Student: I want to understand which surface of this target the binder covers, and what that surface asks of it. The target is Group-specific protein, possibly just one domain of it, and the binder is a nanobody.
Target sequence: MIPAQVQVSIDEKAVQKFIEGELEKQINQQLLLVDINKLSELTCMSVRYLEEEILRDPRIRVHERKKNRKRWWLAQPTFKAIEEIVSEW
Starting nanobody: QVQLQESGGGLVQAGGSLRLSCAASGITDDYPLMAWYRQTPGKQRERIAIINFLGNTRYVDSVKGRFTISRDDAKNTMYLQMNSLIPEDTAVYYCNLELVGITEFENFWGRGTQVTVSS

Co-folded model of the target and the binder:
């Protein structure tokens, strides 16, 4: 067990790396996920349209997460990708 | 700081029209969902119209064809055009903004404007 006080006072580069590591853990653990119904609500696209025209795009599939037969998407990057797809129309 | 301010409510006869406005300030996210809700006494607040960052809209069946949500991005203002009003439309109307945050959805509300439709 290393006291946090000692780690903070040792080296500026070490402190920066520690803070960056803790922020990455919090960001990854706390990223907002949305399911298909929330996507339909936020985009005003039907579930069928999303499945057929949007969610199969590789730019969207990279943000998909599956657990226990339920599908989720990372909210922010998925909306960015949807915006990019729609801009090509 | 996000702030929402409604205007345009009032008393109108059945068959008449009103246009509600919701001026928004302090929006920092690129993907807002904007909505109008209404609430009658003794009932839960109902979302009746939405418009999203793509410009797509949805309405509940009871207002479809009579109400139109729109927005003017240059003015950061959302509108609800209410036509063919009936007494059942009498309610307090609320402007809502939902932002997609990193860790949570963030919801902001106006204080509401009363719409009263007389027969």
């Amino acid at each position: 067990m290393i006291p946090a006080q000692v780690q903070v006072s040792i080296d500026e580069k070490a402190v920066q790396k520690f803070i960056e590591g803790e922020l990455e853990k919090q960001i990854n653990q706390q990223l907002l996920l949305v399911d298909i119904n929330k996507l339909s609500e936020l985009t005003c696209m039907s579930v069928r349209y999303l499945e057929e025209e949007i969610l199969r795009d590789p730019r969207i599939r990279v943000h998909e997460r599956k657990k226990n037969r339920k599908r989720w998407w990372l909210a922010q990057p998925t909306f960015k990708a949807i915006e990019e797809i729609v801009s090509e129309w | 700081q996000v702030q929402l301010q409604e205007s345009g409510g009032g008393l109108v006869q059945a068959g008449g029209s009103l246009r509600l406005s919701c001026a928004a300030s302090g929006i920092t996210d690129d993907y807002p969902l904007m909505a109008w809700y209404r609430q009658t006494p003794g009932k839960q607040r109902e979302r009746i119209a939405i418009i999203n960052f793509l410009g797509n809209t949805r309405y509940v069946d009871s207002v479809k064809g009579r109400f139109t949500i729109s927005r003017d991005d240059a003015k950061n203002t959302m509108y609800l055009q209410m036509n063919s009003l009936i007494p059942e439309d009498t309610a307090v109307y609320y402007c809502n903004l939902e932002l997609v945050g990193i860790t949570e959805f963030e919801n902001f509300w106006g204080r509401g404007t009363q719409v009263t439709v007389s027969s």

Tutor: The covered surface is mostly greasy, with charges among the greasy residues. Two helical stretches supply much of it: one includes the target's Lys38, Glu41, Leu42 and Thr43, the other its Gln76, Phe79, Lys80, Glu83 and Val86. Loop residues such as the target's Leu32, Val34, Cys44 and Met45 complete it. The binder meets this surface with its three variable loops (CDR1 to CDR3) and a few framework residues. Its Arg47 and Glu98 form salt bridges with the target's Glu41 and Lys38. Numbering runs sequentially along each chain. Every structure and every binding outcome here is computed, not measured. Each step is compared with the incumbent, the best design so far, and every mutation is in the binder.

Student: Step 1 is I50T + E104T. Ile50, in CDR2, packs against the target's Cys44, and Glu104, in CDR3, makes slight contact with its Leu32. Tell me if I50T + E104T compromises predicted binding.

Tutor: Yes, binding is predicted to be compromised, plainly so, and the incumbent stays. The model doesn't place the variant confidently, so there are no new contacts to read. One inference is that threonine, smaller and more polar than isoleucine, suits Cys44 less well, though the pair doesn't separate the two mutations.

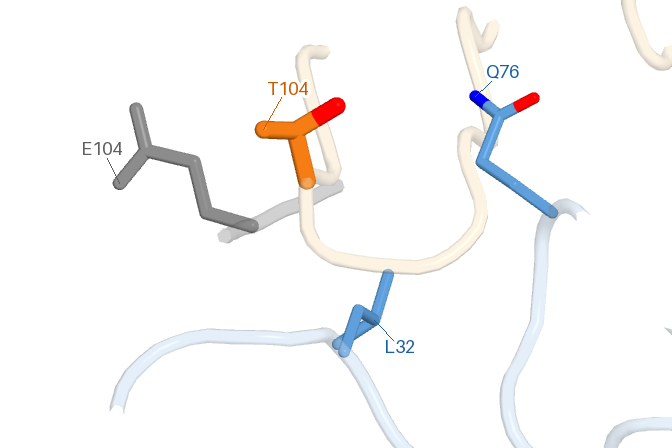
Close-up of E104T laid onto the earlier design's pose, with the old side chain gray, the new one orange and the target's Leu32 and Gln76 blue. Throughout, dashed lines are the polar contacts of just the one model drawn; only those that persist from model to model count as bonds in the text.

Student: Step 2 is N56Y + T103Y. Asn56, in CDR2, packs on the target's Cys44, and its side chain hydrogen-bonds to the backbone of the target's Thr43. Thr103, in CDR3, lightly touches Leu32. Should I expect N56Y + T103Y to boost binding?

Tutor: Yes, a plain boost is predicted, and both mutations carry forward. Tyr56 keeps the Cys44 packing but loses the hydrogen bond, while Tyr103 lightly touches the target's Glu24, Asn28 and Leu32. Elsewhere, the binder's Pro32 gains packing on the target's Leu42 and Phe79, as Tyr31 loses its contacts with Phe79 and Lys80. Perhaps the larger aromatic side chains offer more surface to the target, but which mutation matters more is unresolved.

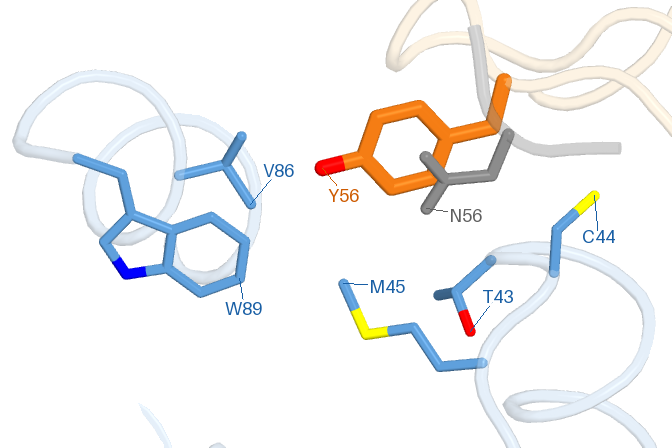
Close-up of N56Y with the target's Thr43, Cys44, Met45, Val86 and Trp89.

Student: Step 3 is F53L + Y103F. Phe53, in CDR2, packs on the target's Thr43 and Phe79; Tyr103 has those light contacts with Glu24, Asn28 and Leu32. What's the predicted binding outcome of F53L + Y103F?

Tutor: A plain reduction, so the incumbent is unchanged. No reliable placement emerges, hence no new contacts. Leucine lacks the aromatic ring that phenylalanine presents to the target's Phe79, which may contribute, but Y103F is changed at the same time.

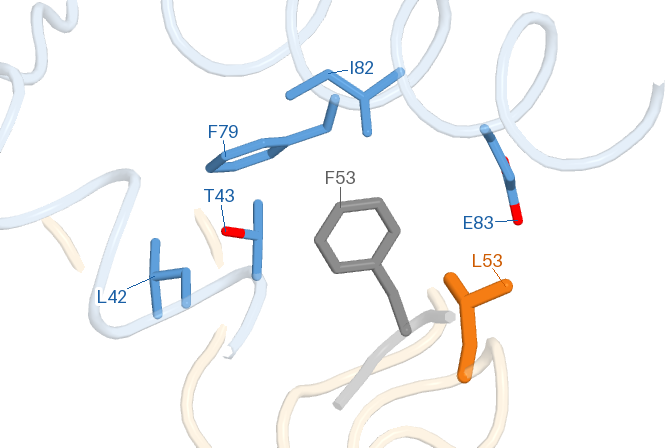
Close-up of F53L laid onto the earlier design's pose, with the target's Leu42, Thr43, Phe79, Ile82 and Glu83.

Student: Step 4 is Y56L + R58Y, both in CDR2. Tyr56 packs on the target's Cys44. Arg58 packs there too, and its side chain hydrogen-bonds to the Cys44 backbone. A basic question, but what does Y56L + R58Y do to predicted affinity for the target?

Tutor: It reduces it, by a large margin in the prediction, and neither mutation is kept. The modelled complex is too uncertain to yield contacts. R58Y removes a positive charge and a long polar side chain, a likely cost, though Y56L may share the blame.

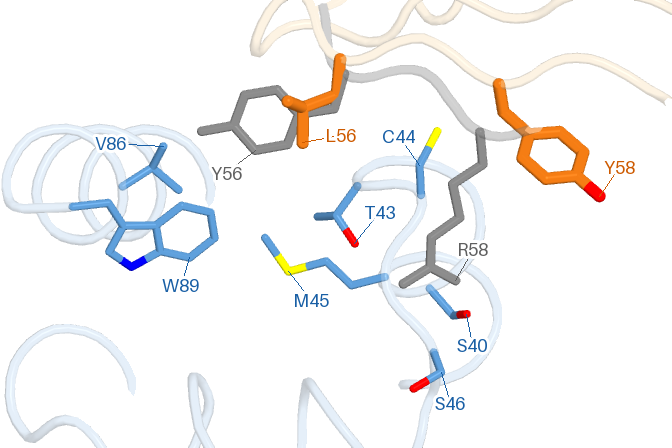
Close-up of Y56L + R58Y with the target's Ser40, Thr43, Cys44, Met45, Ser46, Val86 and Trp89.

Student: Step 5 is N52H + F105L. Asn52, in CDR2, hydrogen-bonds through its side chain to the backbone of the target's Leu42 and Thr43. Phe105, in CDR3, packs on Leu32, Val34, Lys38, Leu42 and Phe79. For my report I need a short answer: what is the expected effect of N52H + F105L on binding?

Tutor: Expected to diminish binding, and greatly; the incumbent stands. The variant has no trustworthy pose. Phe105 touches more target residues than most binder positions, so swapping its ring for a smaller leucine plausibly costs contact, but N52H is an equally open suspect.

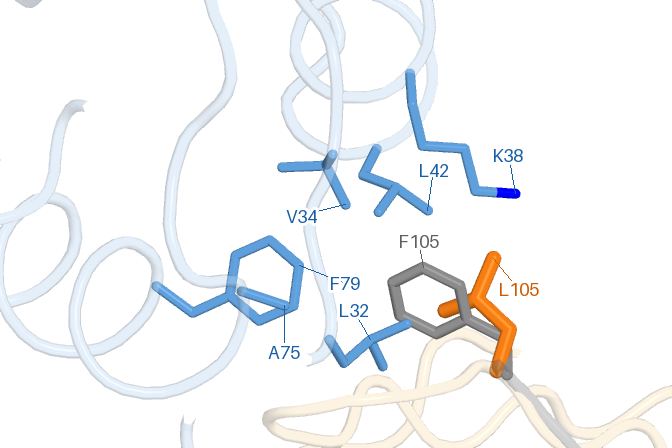
Close-up of F105L laid onto the earlier design's pose, with the target's Leu32, Val34, Lys38, Leu42, Ala75 and Phe79.

Student: Step 6 is D30W + L54Y. Asp30, in CDR1, lightly touches the target's Gln76 and Lys80. Leu54, in CDR2, packs on Thr43, Ile82, Glu83 and Val86. Tell me if D30W + L54Y compromises predicted binding.

Tutor: Yes, the prediction is of binding badly compromised, and the incumbent holds. Again the model can't settle on a placement. Both replacements are much bulkier than the originals and may not fit the space available. The pair can't say which is worse.

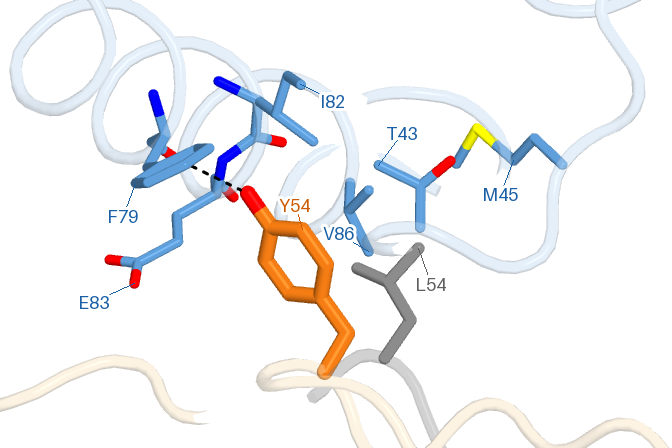
Close-up of L54Y with the target's Thr43, Met45, Phe79, Ile82, Glu83 and Val86.

Student: Step 7 is P32E + Y56K. Pro32, in CDR1, packs on the target's Leu42 and Phe79, and Tyr56 on its Cys44. Should I expect P32E + Y56K to boost binding?

Tutor: No, expect a steep decline, according to the prediction. Neither mutation is adopted, and no dependable contacts can be listed. Both put a charge where the binder had an uncharged side chain facing largely nonpolar residues, a probable mismatch. Their separate effects are unknown.

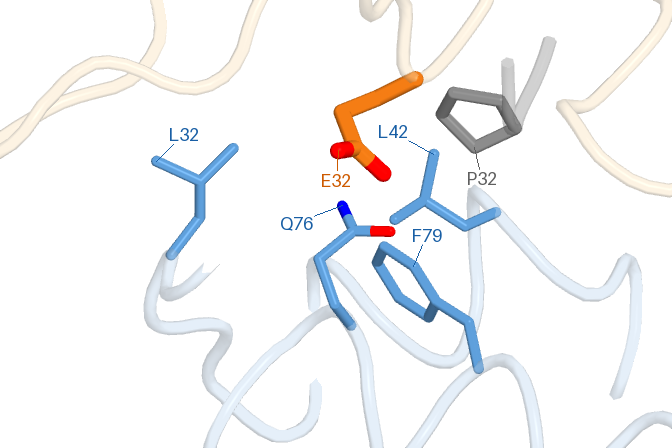
Close-up of P32E with the target's Leu32, Leu42, Gln76 and Phe79.

Student: Step 8 is L33I + G101D. Leu33, in CDR1, packs on the target's Leu42, and Gly101, in CDR3, lightly touches its Leu32. What's the predicted binding outcome of L33I + G101D?

Tutor: A large reduction, leaving the incumbent in place. The variant's pose is too doubtful to interpret. Leucine to isoleucine is a mild change, whereas aspartate brings a charge close to greasy Leu32, so G101D looks the likelier culprit. That is inference, since neither is tested alone.

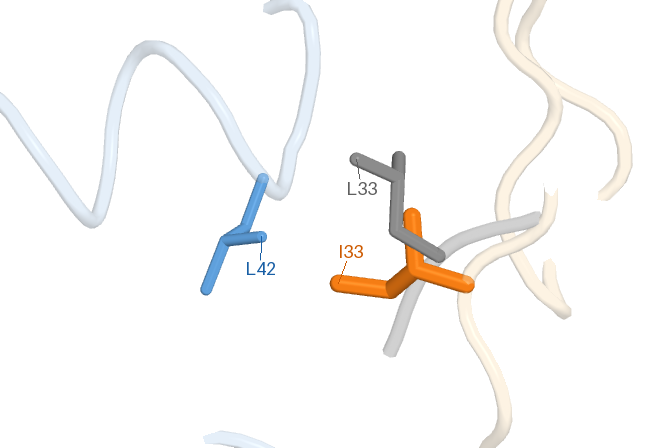
Close-up of L33I laid onto the earlier design's pose, with the target's Leu42.

Student: Step 9 is N52H + G101F. Asn52 still hydrogen-bonds through its side chain to the backbone of the target's Leu42 and Thr43, and Gly101 still lightly touches Leu32. What does N52H + G101F do to predicted affinity for the target?

Tutor: Reduces it, again by a large predicted margin, so nothing changes in the incumbent. There is no confident complex to examine. N52H now appears in two failing pairs, and histidine's bulkier ring may disturb what asparagine does there. Still, phenylalanine is also a big step up from glycine.

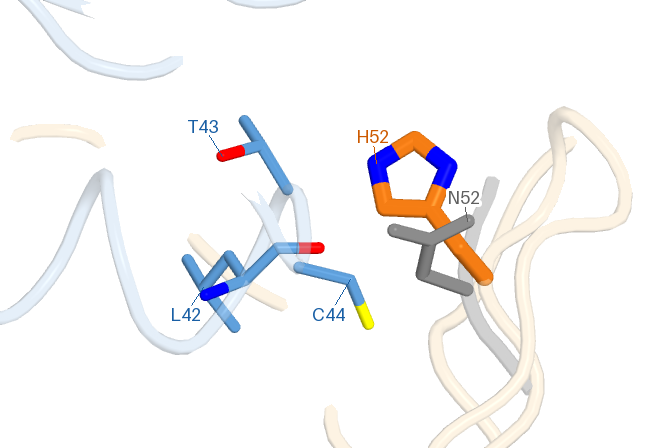
Close-up of N52H laid onto the earlier design's pose, with the target's Leu42, Thr43 and Cys44.

Student: Step 10 is L33V + Y103K. Leu33 packs on the target's Leu42, and Tyr103 lightly touches Glu24, Asn28 and Leu32. In short, for my report: what is the expected effect of L33V + Y103K on binding?

Tutor: Expected to have no real effect, so the incumbent is retained without these mutations. Val33 still packs on the target's Leu42, and Lys103 lightly touches Gln29, Gln30 and Leu32. Tyr31 gains packing on Gln76, Phe79 and Lys80, while Pro32 loses Leu42 and Phe79. Valine is nonpolar like leucine, which may be why position 33 accepts it.

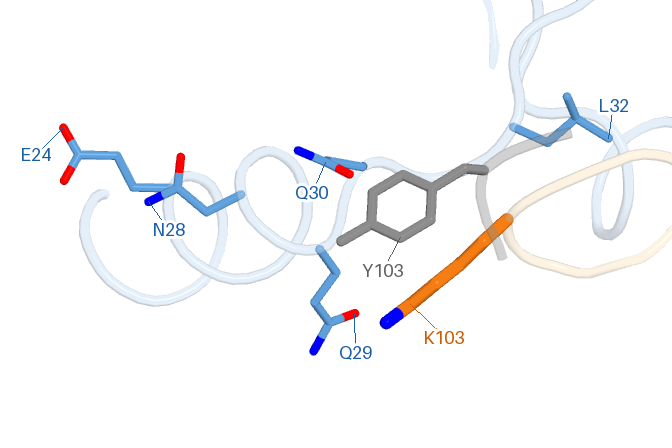
Close-up of Y103K with the target's Glu24, Asn28, Gln29, Gln30 and Leu32.

Student: Step 11 is N52S + I102E. Asn52 has its side-chain hydrogen bonds to the backbone of the target's Leu42 and Thr43; Ile102, in CDR3, packs on Glu24 and Asn28. Tell me if N52S + I102E compromises predicted binding.

Tutor: It doesn't; it is predicted to strengthen it, plainly, and both mutations join the incumbent. Ser52 keeps a side-chain hydrogen bond to the Thr43 backbone and packs on the target's Thr43 and Cys44. Glu102 pairs backbone to backbone with Leu32. Tyr31 regains Phe79 and Lys80, and Tyr56 adds Met45, while Pro32 loses Leu42 and Phe79. Serine is smaller yet still polar, which may suit this spot. What the glutamate side chain adds isn't clear from the contacts.

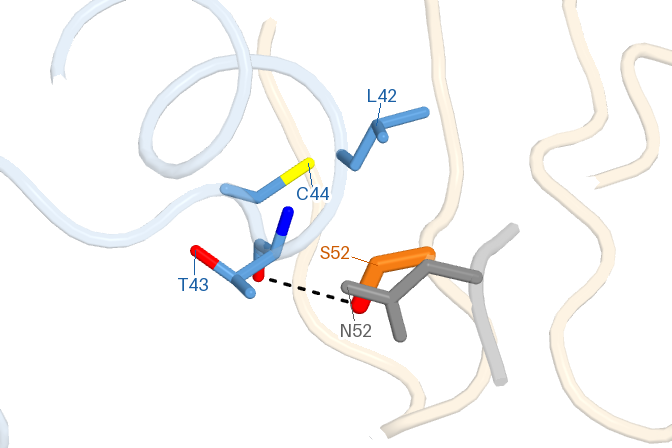
Close-up of N52S with the target's Leu42, Thr43 and Cys44.

Student: Step 12 is L54G + F105H. Leu54 now packs on the target's Val86, and Phe105 on Leu32, Val34, Lys38 and Leu42. Should I expect L54G + F105H to boost binding?

Tutor: No, expect a severe decline in the prediction; the incumbent survives. The new pose is unreliable. Glycine has no side chain to pack and histidine is more polar than phenylalanine, so both probably weaken greasy contact, in proportions the pair can't reveal.

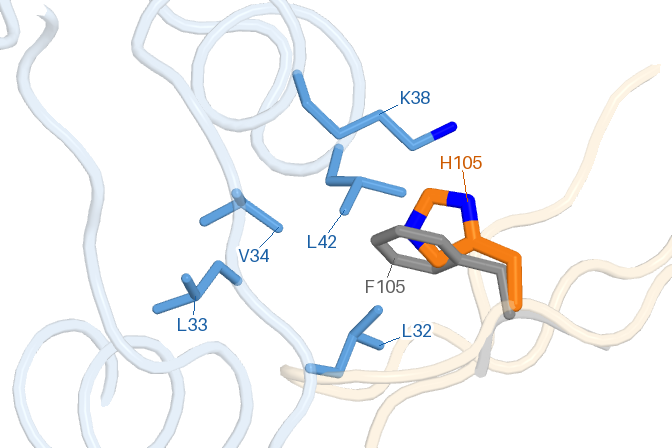
Close-up of F105H laid onto the earlier design's pose, with the target's Leu32, Leu33, Val34, Lys38 and Leu42.

Student: Step 13 is Y31F + L33V, both in CDR1. Tyr31 packs on the target's Phe79 and Lys80, and Leu33 on its Leu42. What's the predicted binding outcome of Y31F + L33V?

Tutor: A plain improvement, and both mutations carry forward. Phe31 keeps Phe79 and Lys80 and adds the target's Gln76. Val33 holds on to Leu42, and Leu54 gains Glu83. Losing tyrosine's hydroxyl makes position 31 greasier, which may suit Phe79. L33V is also in the neutral pair of step 10, but neither mutation is isolated.

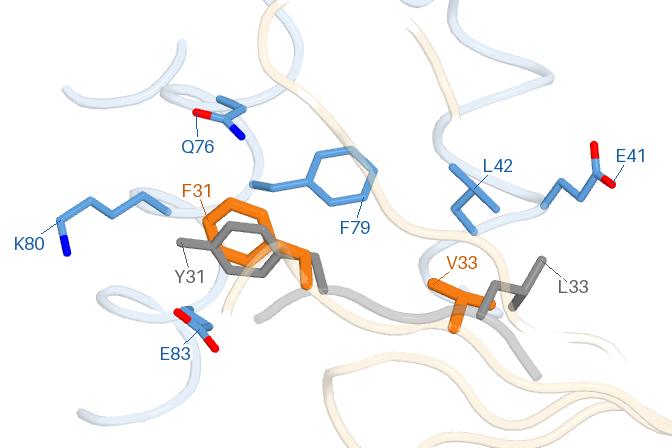
Close-up of Y31F + L33V with the target's Glu41, Leu42, Gln76, Phe79, Lys80 and Glu83.

Student: Step 14 is F53Y + R58I. Phe53 packs on the target's Thr43 and Phe79. Arg58 packs on Cys44, and its side chain hydrogen-bonds to Ser40 and to the Met45 backbone. What does F53Y + R58I do to predicted affinity for the target?

Tutor: Reduces it heavily, by the prediction, so the incumbent remains. No contacts can be trusted in the variant. Isoleucine's side chain can't form hydrogen bonds, so R58I probably forfeits Arg58's polar contacts. F53Y may hurt as well.

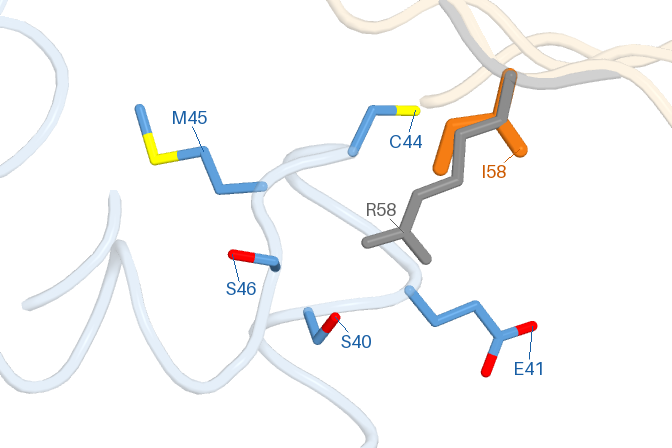
Close-up of R58I laid onto the earlier design's pose, with the target's Ser40, Glu41, Cys44, Met45 and Ser46.

Student: Step 15 is I50F + V100W. Ile50 packs on the target's Cys44. Val100, in CDR3, packs on Phe79 and makes a hydrogen bond to Gln76 through its own backbone. Briefly, for my report: what is the expected effect of I50F + V100W on binding?

Tutor: Expected to diminish binding strongly, and neither mutation is taken up. The model finds no secure placement. Both new side chains are larger, and crowding is a reasonable guess, without saying at which position.

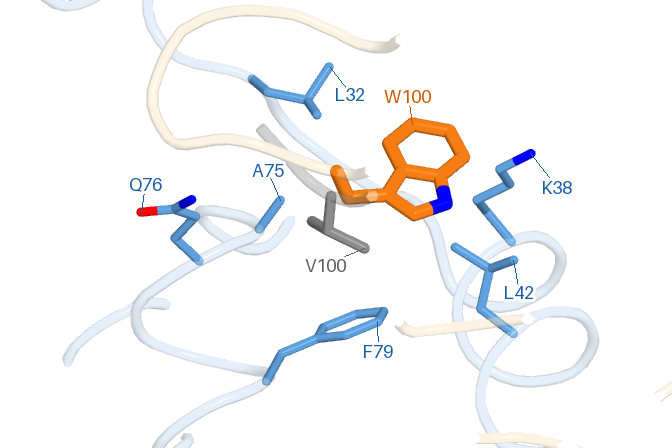
Close-up of V100W laid onto the earlier design's pose, with the target's Leu32, Lys38, Leu42, Ala75, Gln76 and Phe79.

Student: Step 16 is S52N + Y103P. Ser52 packs on the target's Thr43 and Cys44 and hydrogen-bonds through its side chain to the Thr43 backbone. Tyr103 now packs on Gln30 and Leu31. Tell me if S52N + Y103P compromises predicted binding.

Tutor: Yes, severely, in the prediction, and the incumbent keeps Ser52 and Tyr103. No firm pose is available. Asn52 served in earlier incumbents, so suspicion leans towards proline, which is rigid and lacks tyrosine's aromatic ring. Neither is tried alone.

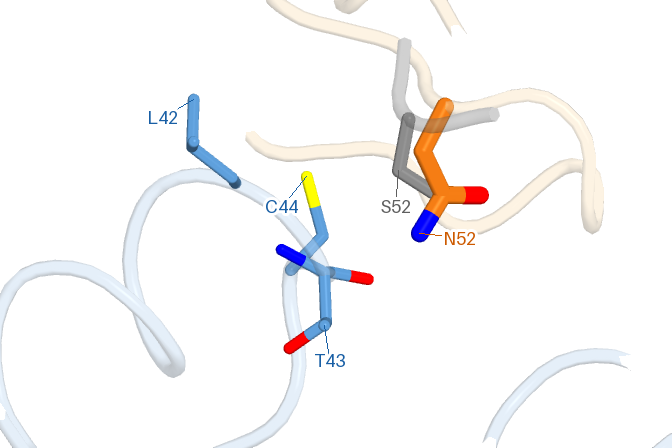
Close-up of S52N laid onto the earlier design's pose, with the target's Leu42, Thr43 and Cys44.

Student: Step 17 is F53Y + Y103R. Phe53 packs on the target's Thr43 and Phe79, and Tyr103 on its Gln30 and Leu31. Should I expect F53Y + Y103R to boost binding?

Tutor: No, a sharp decline is predicted, and the incumbent stays put. Once more the complex isn't confidently modelled. F53Y is now in two failing pairs, and its added polar hydroxyl may sit poorly near Phe79. Positive charge at 103 is a weaker explanation, since Lys103 is tolerated in step 10.

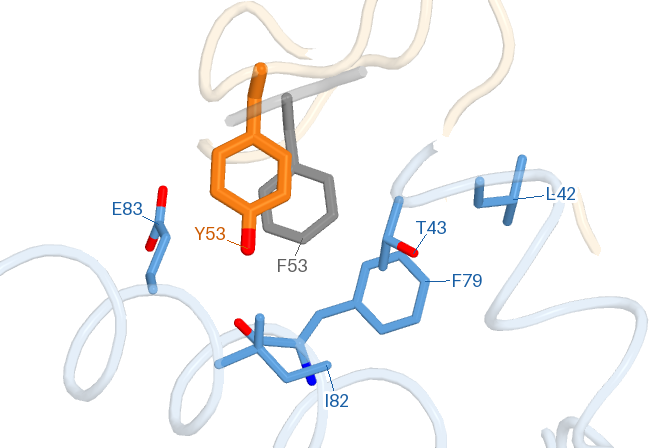
Close-up of F53Y laid onto the earlier design's pose, with the target's Leu42, Thr43, Phe79, Ile82 and Glu83.

Student: Step 18 is E98R + Y103T. Glu98, in CDR3, forms a salt bridge with the target's Lys38, and Tyr103 packs on Gln30 and Leu31. What's the predicted binding outcome of E98R + Y103T?

Tutor: A large reduction; the incumbent is untouched. The variant offers no dependable contacts. E98R would set a positive charge against the positive Lys38, so repulsion in place of attraction is a likely reason, though losing Tyr103 may add to it.

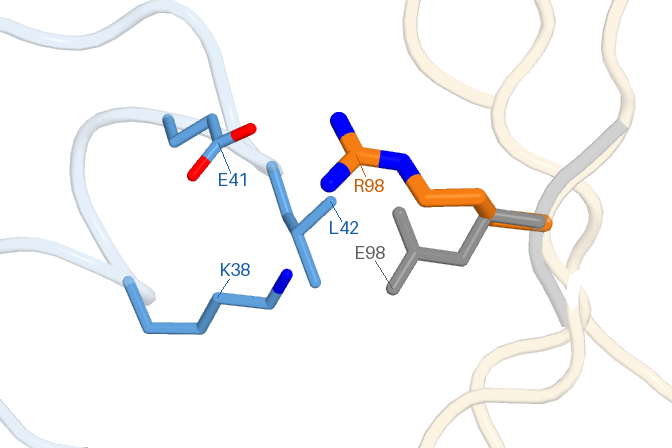
Close-up of E98R laid onto the earlier design's pose, with the target's Lys38, Glu41 and Leu42.

Student: Step 19 is F31P + I50T. Phe31 packs on the target's Gln76, Phe79 and Lys80, and Ile50 on its Cys44. What does F31P + I50T do to predicted affinity for the target?

Tutor: Reduces it greatly, as predicted, and neither mutation is kept. The pose can't be relied on. Proline lacks the aromatic ring that phenylalanine sets against Phe79, a plausible loss. I50T is also in the losing pair of step 1, so the blame may be shared.

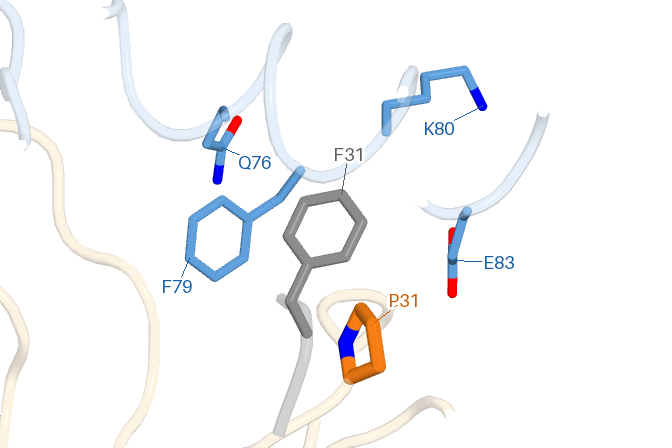
Close-up of F31P laid onto the earlier design's pose, with the target's Gln76, Phe79, Lys80 and Glu83.

Student: Which design stands as the overall best, and how far is it from the start?

Tutor: The incumbent from step 13, which carries Y31F + L33V + N52S + N56Y + I102E + T103Y. It is predicted to bind far better than the start, with moderate confidence in its modelled interface. Whether it really binds is unknown.
Final nanobody: QVQLQESGGGLVQAGGSLRLSCAASGITDDFPVMAWYRQTPGKQRERIAIISFLGYTRYVDSVKGRFTISRDDAKNTMYLQMNSLIPEDTAVYYCNLELVGEYEFENFWGRGTQVTVSS

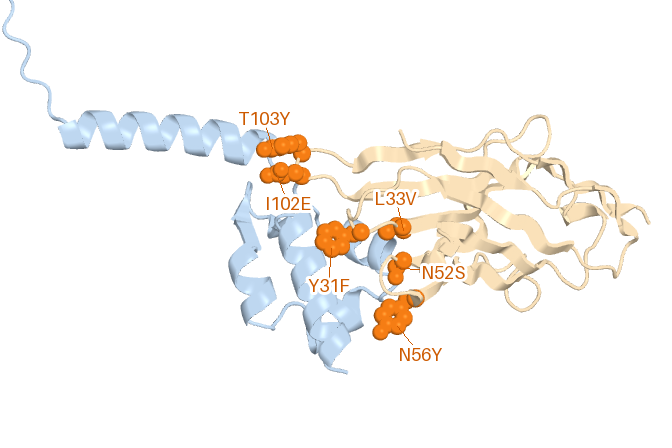
The whole final complex, with the target pale blue, the binder pale orange and the side chains that differ from the start shown as orange spheres.

Student: So what does this target want from a binder?

Tutor: The predictions favor greasy side chains on the greasy patches. Phe31 and Phe53 serve the target's Phe79, and Phe105 spans Leu32, Val34, Lys38 and Leu42. Tyrosine also works at 31, but both pairs with it at 53 fail. Leu54 suits Val86 and Ile50 suits Cys44; every pair that changes either one fails. At 33, valine or leucine serves Leu42.

They also favor polar groups in a few places. Position 52 does best with a small one: serine or asparagine works, while histidine sits in two failing pairs. Arg58 looks worth keeping for its hydrogen bonds, and Glu98 for its salt bridge with Lys38. Arg47 pairs with Glu41 and is never varied.

Tyr56 belongs to the incumbent, and leucine and lysine there appear only in failing pairs. Tyr103 is less certain: lysine is tolerated, and the failures there all have a partner mutation. The things to avoid are a reversed charge facing Lys38, new charges against greasy residues, and extra bulk at 50, 54, 100 or 101. Because every step changes two positions, these are leanings from predictions, not isolated effects.